# Substitutions in an antibody Fv against an Lrp/AsnC family regulator

The target is an Lrp/AsnC family transcriptional regulator from Candidatus Coatesbacteria, or possibly one domain of it.

Target sequence: MRAYVLIEVESGKVEGVFQSLKNIKEVERVDALLGPFDLIVFLEAEPYNIGSIVLNNIQSIDGVKKTTTCNVIKIRE

Starting Fv, with each chain numbered sequentially: VH: QVQLQQPGSELVRPGASVKLSCKASGYSSTDFNFHWVKQRPGQGLEWIGNIDEEDGETNYNEKFKRKATLTVDTSSNTAYMELSSLTSEDSAVYFCTVNHYTYWGQGTSVTVSS VL: DVVMTQTPLSLPVSLGDQASISCRSSQSSDDDGYDMHAHWYLQKPGQSPKLLIYKDSNRESGVPDRFSGSGSGTDFTLKISRVEAEDLGVYFCSQRLGPRPTFGGGTKLEIK

Here is the predicted structure of the unmutated complex.
């Protein structure tokens, strides 16, 4: 299962959260954004693990305010 | 926890084909990304390719593109690799692995012998 | 392709010694600027590879803290602070930068 996680971060903590996210095994990519979200995470994990990763590994990082998880769906080509 | 079951060994003749299986079991879903890795005796590890169980998409190492064919049976949660036109260079242990190379099968030892 | 070069090929030790294994990659980043990471495995005779360290320095669950990983750019190191008999075997580094993962040639940790 692939998912994007959009992340809002406390002022001044983006770099620390960014570095912490890069160390998560299931995280394939992290990008910083200009806009209403500060970071986007692309992760791949077993579907039953997505929630646990977000709650226990992402939301627990000092400076994370809010996460929005968007599961990837396949649309016909 | 995920467990990957592979047959222990296969003895085959040169020029034949063999189809290796890797069955995933445990509390995980059916959406595994199965990777296959070759190890010849006393040598390192070579990535062969992967197949995504969700959509059947495959990626191959160019070296193995004409040697290996990857398929998956989602109903049994089993990945397959067919090796064709076997030669002595294909004698190796073949591993399957999932979850970012975290869970590994015990490997199938393929021996190509005349 | 990213080449992973391990040194040494063989590392003879006495039990209780400190051990250090080096891995050098042919690139420090991909075309999009994402950094190289090394992952470390131990393979004991007759067994599959076992993940020890992922993304340079993160220990997999259940791996003793005598194993540590470090490095960045193109140079990565696995250290064992006090070698035990269960640590003997072949160590591999790997990378997943780009579409094709590659592995180092291996380092055999063995008794002097």
């Amino acid at each position: 299962m692939r998912a994007y996680v959009l992340i809002e971060v406390e002022s001044g903590k983006v770099e620390g959260v960014f570095q912490s996210l890069k160390n998560i095994k299931e995280v394939e990519r992290v990008d910083a954004l200009l806009g209403p979200f500060d970071l986007i995470v692309f992760l791949e994990a077993e579907p039953y693990n997505i929630g646990s990763i977000v709650l226990n590994n992402i939301q627990s990082i000092d400076g994370v305010k809010k996460t929005t998880t968007c599961n990837v769906i396949k649309i016909r080509e | 926890q995920v467990q990957l079951q592979q047959p222990g060994s296969e003895l085959v003749r040169p020029g034949a084909s063999v189809k290796l299986s890797c069955k995933a079991s445990g509390y995980s879903s059916t959406d595994f990304n199965f990777h296959w890795v070759k190890q010849r005796p006393g040598q390192g590890l070579e990535w062969i390719g992967n197949i995504d169980e969700e959509d059947g998409e495959t990626n191959y190492n160019e070296k193995f593109k004409r040697k290996a064919t990857l398929t998956v049976d989602t109903s049994s949660n089993t990945a397959y690799m067919e090796l064709s036109s076997l030669t002595s260079e294909d004698s190796a242990v073949y591993f399957c692995t999932v979850n970012h190379y975290t869970y590994w099968g015990q490997g199938t030892s393929v021996t190509v012998s005349s | 392709d990213v080449v992973m070069t391990q040194t040494p090929l063989s590392l003879p030790v006495s039990l209780g010694d400190q051990a250090s294994i080096s891995c050098r990659s042919s690139q420090s980043s991909d075309d999009d600027g994402y950094d190289m990471h090394a992952h470390w495995y131990l393979q004991k005779p007759g067994q599959s590879p076992k993940l020890l360290i992922y993304k340079d320095s993160n220990r997999e669950s259940g791996v003793p803290d005598r194993f540590s990983g470090s490095g960045s750019g193109t140079d990565f190191t696995l250290k064992i602070s006090r070698v035990e008999a269960e640590d003997l075997g072949v160590y591999f580094c790997s990378q997943r930068l780009g579409p094709r993962p590659t592995f180092g040639g291996g380092t055999k940790l063995e008794i002097k």

All structures and binding outcomes here are predictions, with no experimental measurements behind them.

1. Light-chain Y54R is predicted to be strongly unfavorable for binding. In the parent, the best design so far, this framework tyrosine lies against target K25. The variant cannot be placed reliably on the target, so its contacts are unknown. An aromatic ring makes a good surface for the hydrocarbon stem of a lysine, and its loss is a plausible cause.

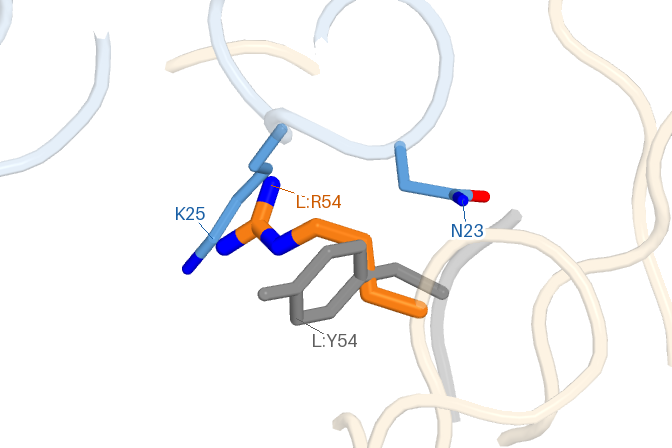
Light-chain Y54R laid onto the parent's pose near target N23 and K25, with the old side chain in gray, the new one in orange and target residues in blue. Here and below, any dashes link polar atoms that lie close in one sampled model; a bond that most other predictions lack is treated as absent in the text.

2. The heavy-chain Y27S variant should, by prediction, bind about as well as the parent. In CDR-H1, the tyrosine only grazes target Y48, and the serine does the same. So marginal a contact appears not to need the ring. The parent keeps Y27.

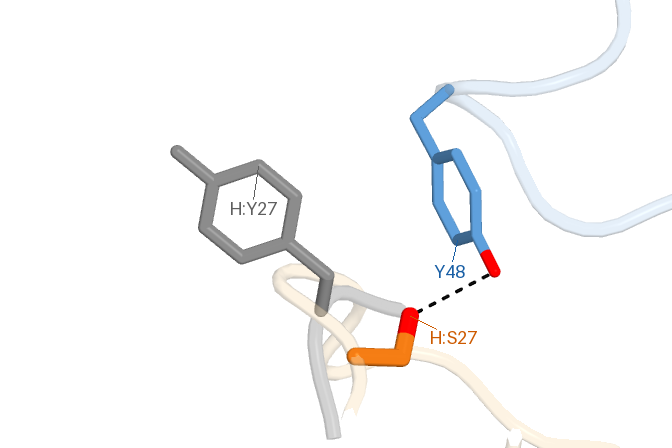
Heavy-chain Y27S beside target Y48.

3. The sequence containing light-chain Y54M is predicted to bind far more loosely. The tyrosine's contact with target K25 is again given up, and no dependable pose emerges. Methionine is uncharged, so repulsion from the lysine cannot explain both failures here. A flexible hydrophobic chain seems a poor replacement for the flat ring.

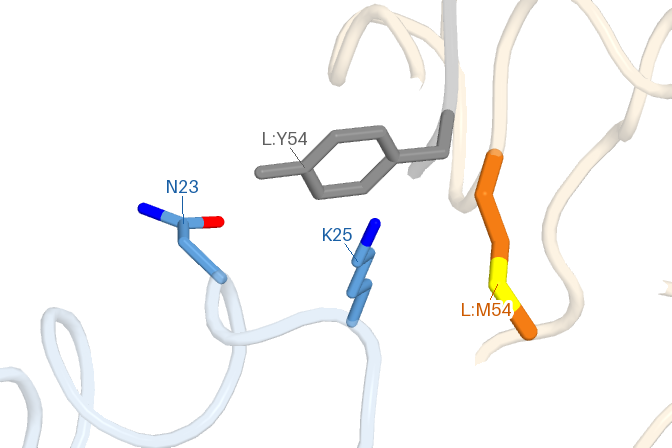
Light-chain Y54M near target N23 and K25.

4. Once heavy-chain T102V is in the sequence, predicted affinity is lower. This CDR-H3 threonine forms a hydrogen bond with target K25, whereas the variant's placement is uncertain. Valine has nearly the same shape but carries a methyl in place of the hydroxyl, which suggests that the hydroxyl matters.

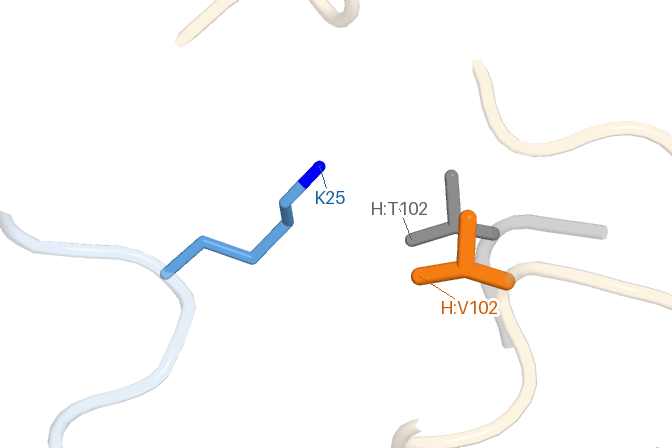
Heavy-chain T102V near target K25.

5. Against the target, the light-chain H37Y variant is predicted to perform better than the parent. The CDR-L1 histidine makes no lasting contact, but the longer tyrosine reaches target K22 and rests against it. The gain probably comes from covering part of that lysine with an aromatic ring. This design becomes the parent.

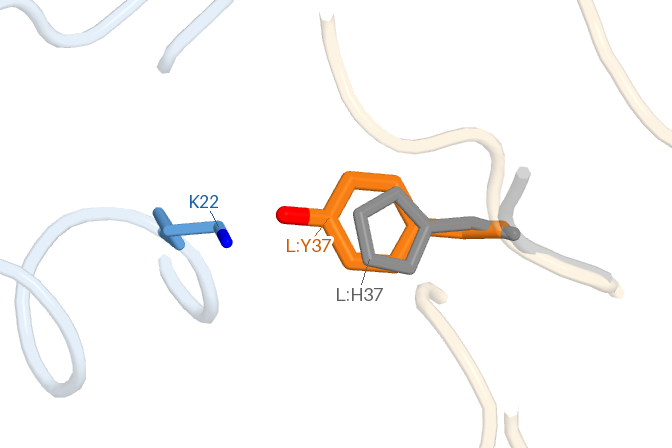
Light-chain H37Y beside target K22.

6. With heavy-chain Y101F, the binder is expected to bind just as before. Neither aromatic residue at this CDR-H3 position touches the target consistently, so removing the hydroxyl takes no evident interaction away. The substitution is not kept.

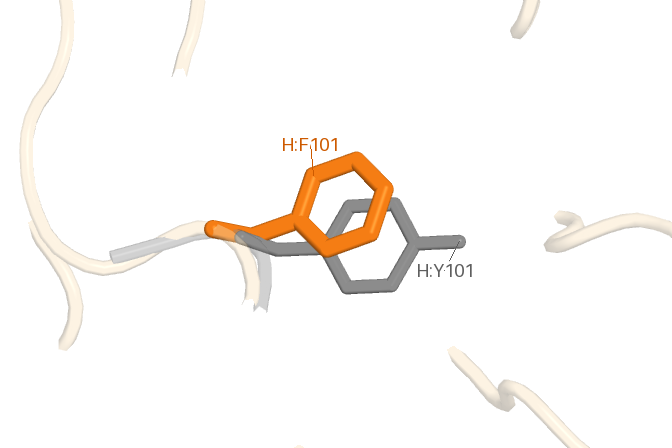
Heavy-chain Y101F, with no target residue close enough to draw.

7. Light-chain Y34E is computed to be unfavorable. The CDR-L1 tyrosine lies across target R29 and D31 and forms a hydrogen bond with D31. Glutamate still touches R29 and gains a salt bridge to it, but also brings a negative charge close to D31. The bridge apparently cannot make up for the lost ring and the likely repulsion.

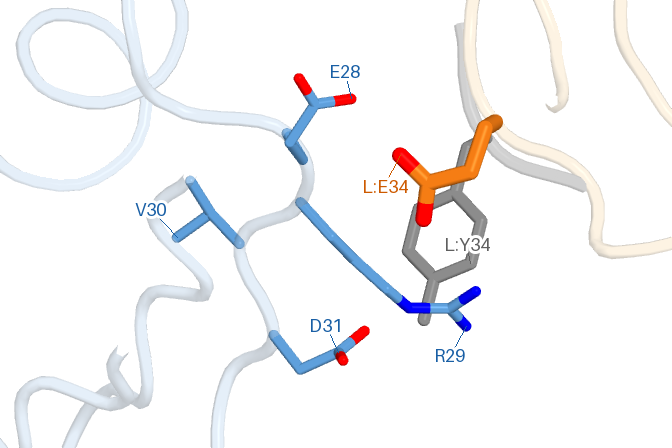
Light-chain Y34E with target E28, R29, V30 and D31.

8. The light-chain G98E variant should match the parent in predicted binding. This CDR-L3 position has no persistent target contact as either glycine or glutamate. Elsewhere, light-chain Y34 loses its packing against target D31, at no evident cost. The parent keeps G98.

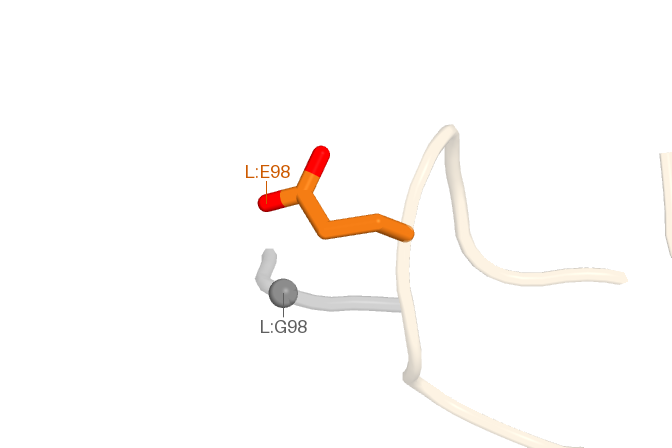
Light-chain G98E, with the parent laid onto the new pose and no target residue close enough to draw.

9. The sequence containing heavy-chain T102I is expected to bind more loosely. Isoleucine sits against target K25 but cannot make the threonine's hydrogen bond. Other contacts shift as well. Heavy-chain H100 leaves target K25 and E26, meets E28 and gains a hydrogen bond to E44. Heavy-chain V2 reaches target E46, while heavy-chain D31 parts from target P47. Valine and isoleucine both lack the hydroxyl, the simplest explanation for both results.

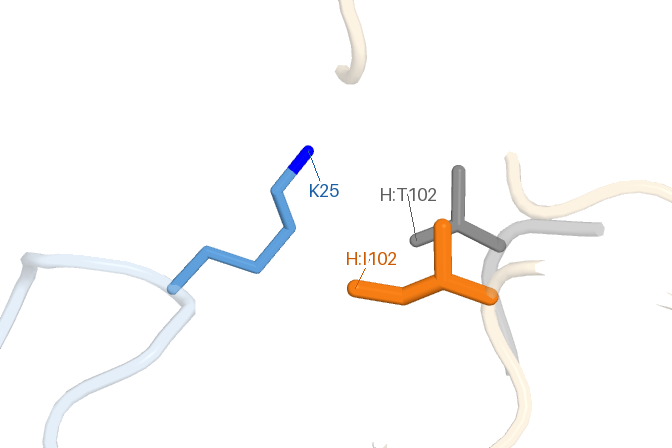
Heavy-chain T102I beside target K25.

10. Once light-chain Y34I is introduced, affinity is expected to fall. Isoleucine only brushes target R29 and retains neither the packing nor the hydrogen bond with target D31. The neighboring light-chain D35 also loses its salt bridge to target K22. A shorter, branched hydrophobic residue seems unable to span the surface that tyrosine covers.

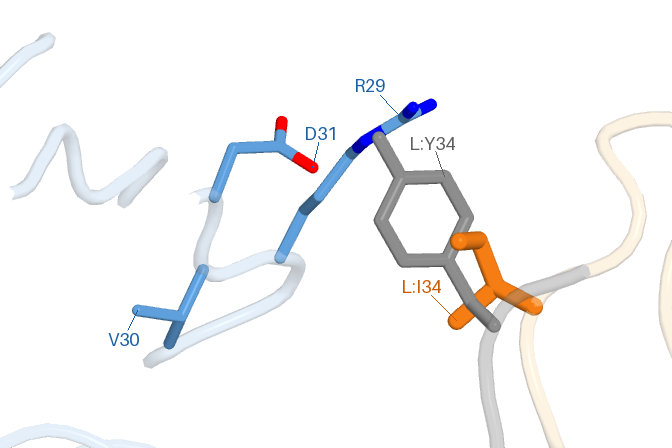
Light-chain Y34I with target R29, V30 and D31.

11. Against the target, the light-chain Y34N variant performs worse than the parent in the prediction. Asparagine can form hydrogen bonds, yet it makes none with target D31 and scarcely reaches R29. Acidic, hydrophobic and neutral polar replacements have now all fallen short, which points to the length and broad face of tyrosine.

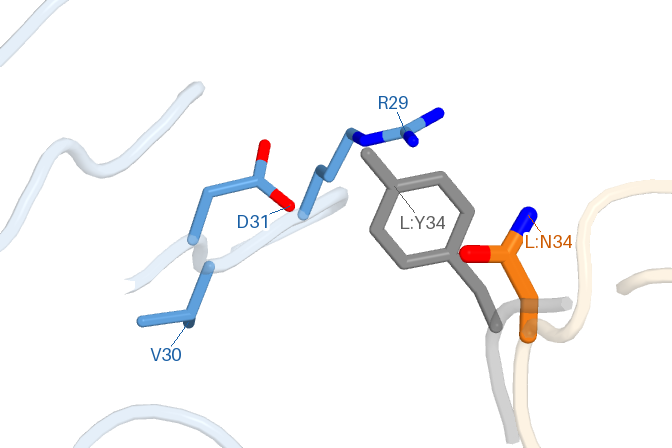
Light-chain Y34N with target R29, V30 and D31.

12. With heavy-chain N99S, the binder is predicted to bind more avidly. The CDR-H3 asparagine makes only glancing contact with target K25 and E26, whereas serine forms a hydrogen bond with target E46. The adjacent heavy-chain H100 also gains a hydrogen bond to target E44. A small hydroxyl donor suits a carboxylate and may let the loop settle against this acidic patch. This design becomes the parent.

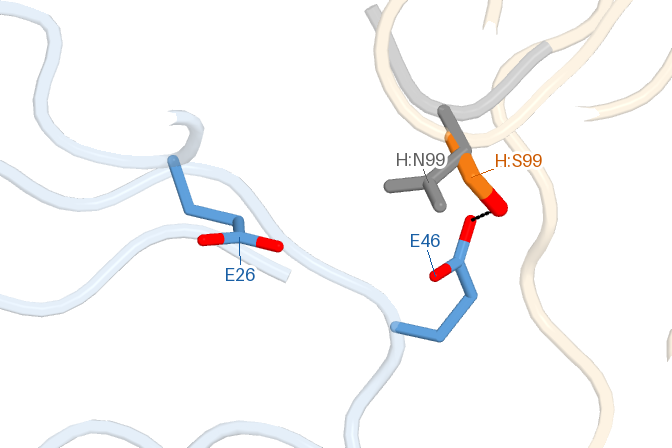
Heavy-chain N99S with target E26 and E46.

13. Light-chain G98E, now made in the new parent, has essentially no predicted effect on binding. The position again stays clear of the target. The backbone of light-chain D32 gains a hydrogen bond to target R29, and light-chain Y34 meets target E28 but loses its hydrogen bond to D31. Heavy-chain D55 loses a salt bridge to target R2. These changes either balance out or matter little, and the substitution is not kept.

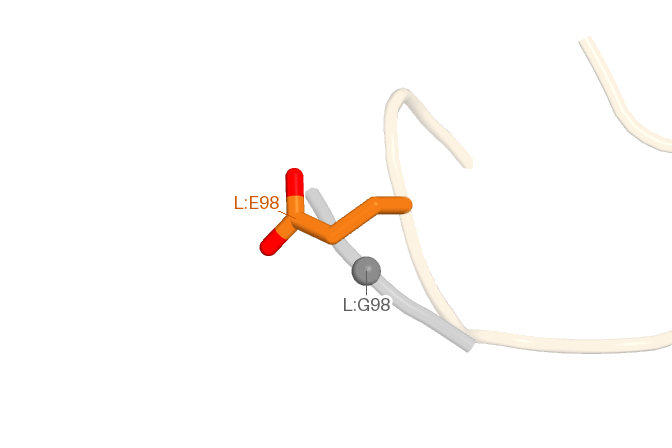
Light-chain G98E, with no target residue near enough to show.

14. The light-chain L97V variant should, as modelled, bind about as tightly as the parent. Neither leucine nor valine at this CDR-L3 position engages the target steadily. The salt bridge from heavy-chain D55 to target R2 disappears again, suggesting that it contributes little. The parent keeps L97.

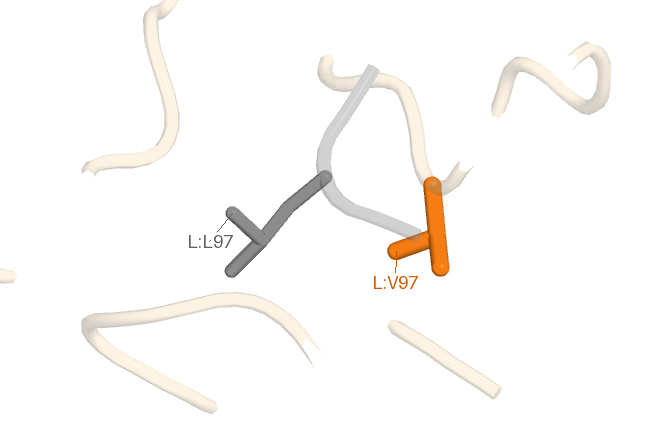
Light-chain L97V, with no target residue close enough to draw.

15. The sequence containing heavy-chain H100Y is predicted to bind much more loosely. The CDR-H3 histidine nestles against target K25, E26 and E44, with hydrogen bonds to both the backbone and the side chain of E44. Tyrosine keeps K25 but trades the rest for packing and a hydrogen bond with target E28.

In CDR-H2, heavy-chain E54 loses its hydrogen bond to the backbone of target M1, and heavy-chain D55 its salt bridge to target R2. A new bridge from light-chain D30 to target R29 does not compensate, nor does the separation of heavy-chain D52 from the like-charged target E44. The site probably needs the compact ring and nitrogen donors of histidine.

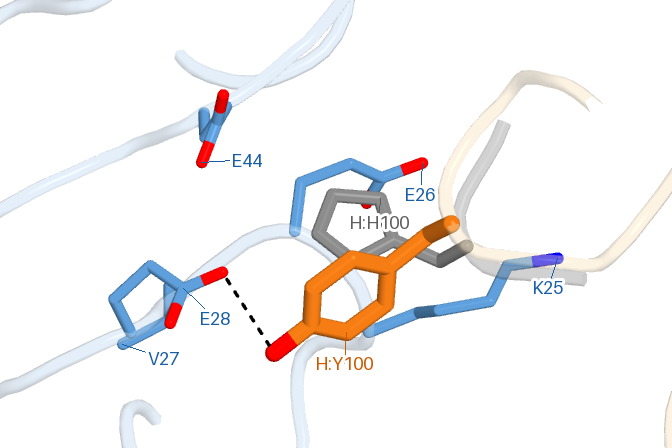
Heavy-chain H100Y with target K25, E26, V27, E28 and E44.

16. Once light-chain Y54E is in the sequence, predicted affinity is far lower. Glutamate could in principle pair with target K25, which the tyrosine lies against, but the variant yields no trustworthy pose. Positive, neutral and negative replacements all fare very poorly, so the missing ring is the likeliest common cause.

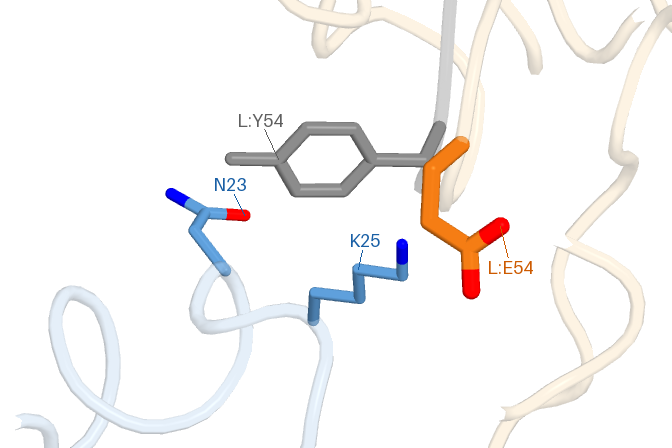
Light-chain Y54E near target N23 and K25.

The best design overall is design 12, which carries light-chain H37Y and heavy-chain N99S. It is predicted to bind far better than the starting Fv, and its interface is modelled with confidence.

Final sequence: VH: QVQLQQPGSELVRPGASVKLSCKASGYSSTDFNFHWVKQRPGQGLEWIGNIDEEDGETNYNEKFKRKATLTVDTSSNTAYMELSSLTSEDSAVYFCTVSHYTYWGQGTSVTVSS VL: DVVMTQTPLSLPVSLGDQASISCRSSQSSDDDGYDMYAHWYLQKPGQSPKLLIYKDSNRESGVPDRFSGSGSGTDFTLKISRVEAEDLGVYFCSQRLGPRPTFGGGTKLEIK

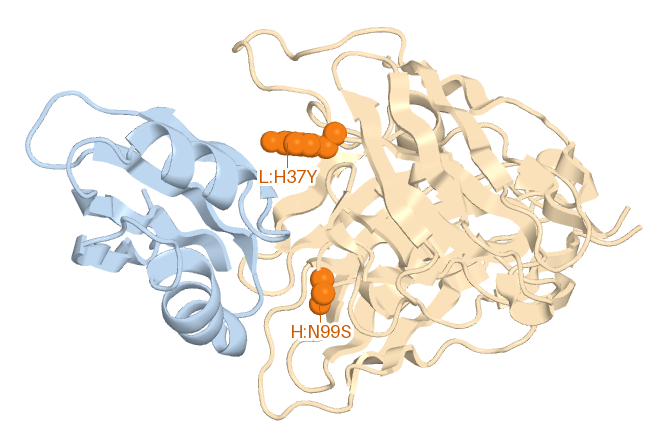
The final complex, with the target in pale blue, the binder in pale orange and the side chains that differ from the start as orange spheres.

Against this target, the predictions favor tyrosines laid along its long basic side chains: light-chain Y54 on target K25, Y37 on K22, and Y34 across R29 and the nearby D31. They also favor compact polar residues in CDR-H3, with heavy-chain S99 bonding to target E46, H100 to E44 and T102 to K25.

Several other contacts support the modelled interface but are untested by substitution. Light-chain K55 forms hydrogen bonds with the backbone of target K22, I24 and V27, and light-chain N58 with target N23. Light-chain D35 and E60 pair with target K22 and K25 respectively, while acidic CDR-H2 residues meet target R2 and K74.

The substitutions tried at heavy-chain 27 and 101 and light-chain 97 and 98 make little predicted difference. The predictions argue against replacing light-chain Y34 or Y54 with a nonaromatic residue, even one of complementary charge, against exchanging heavy-chain T102 for a purely hydrophobic side chain, and against enlarging heavy-chain H100 to tyrosine.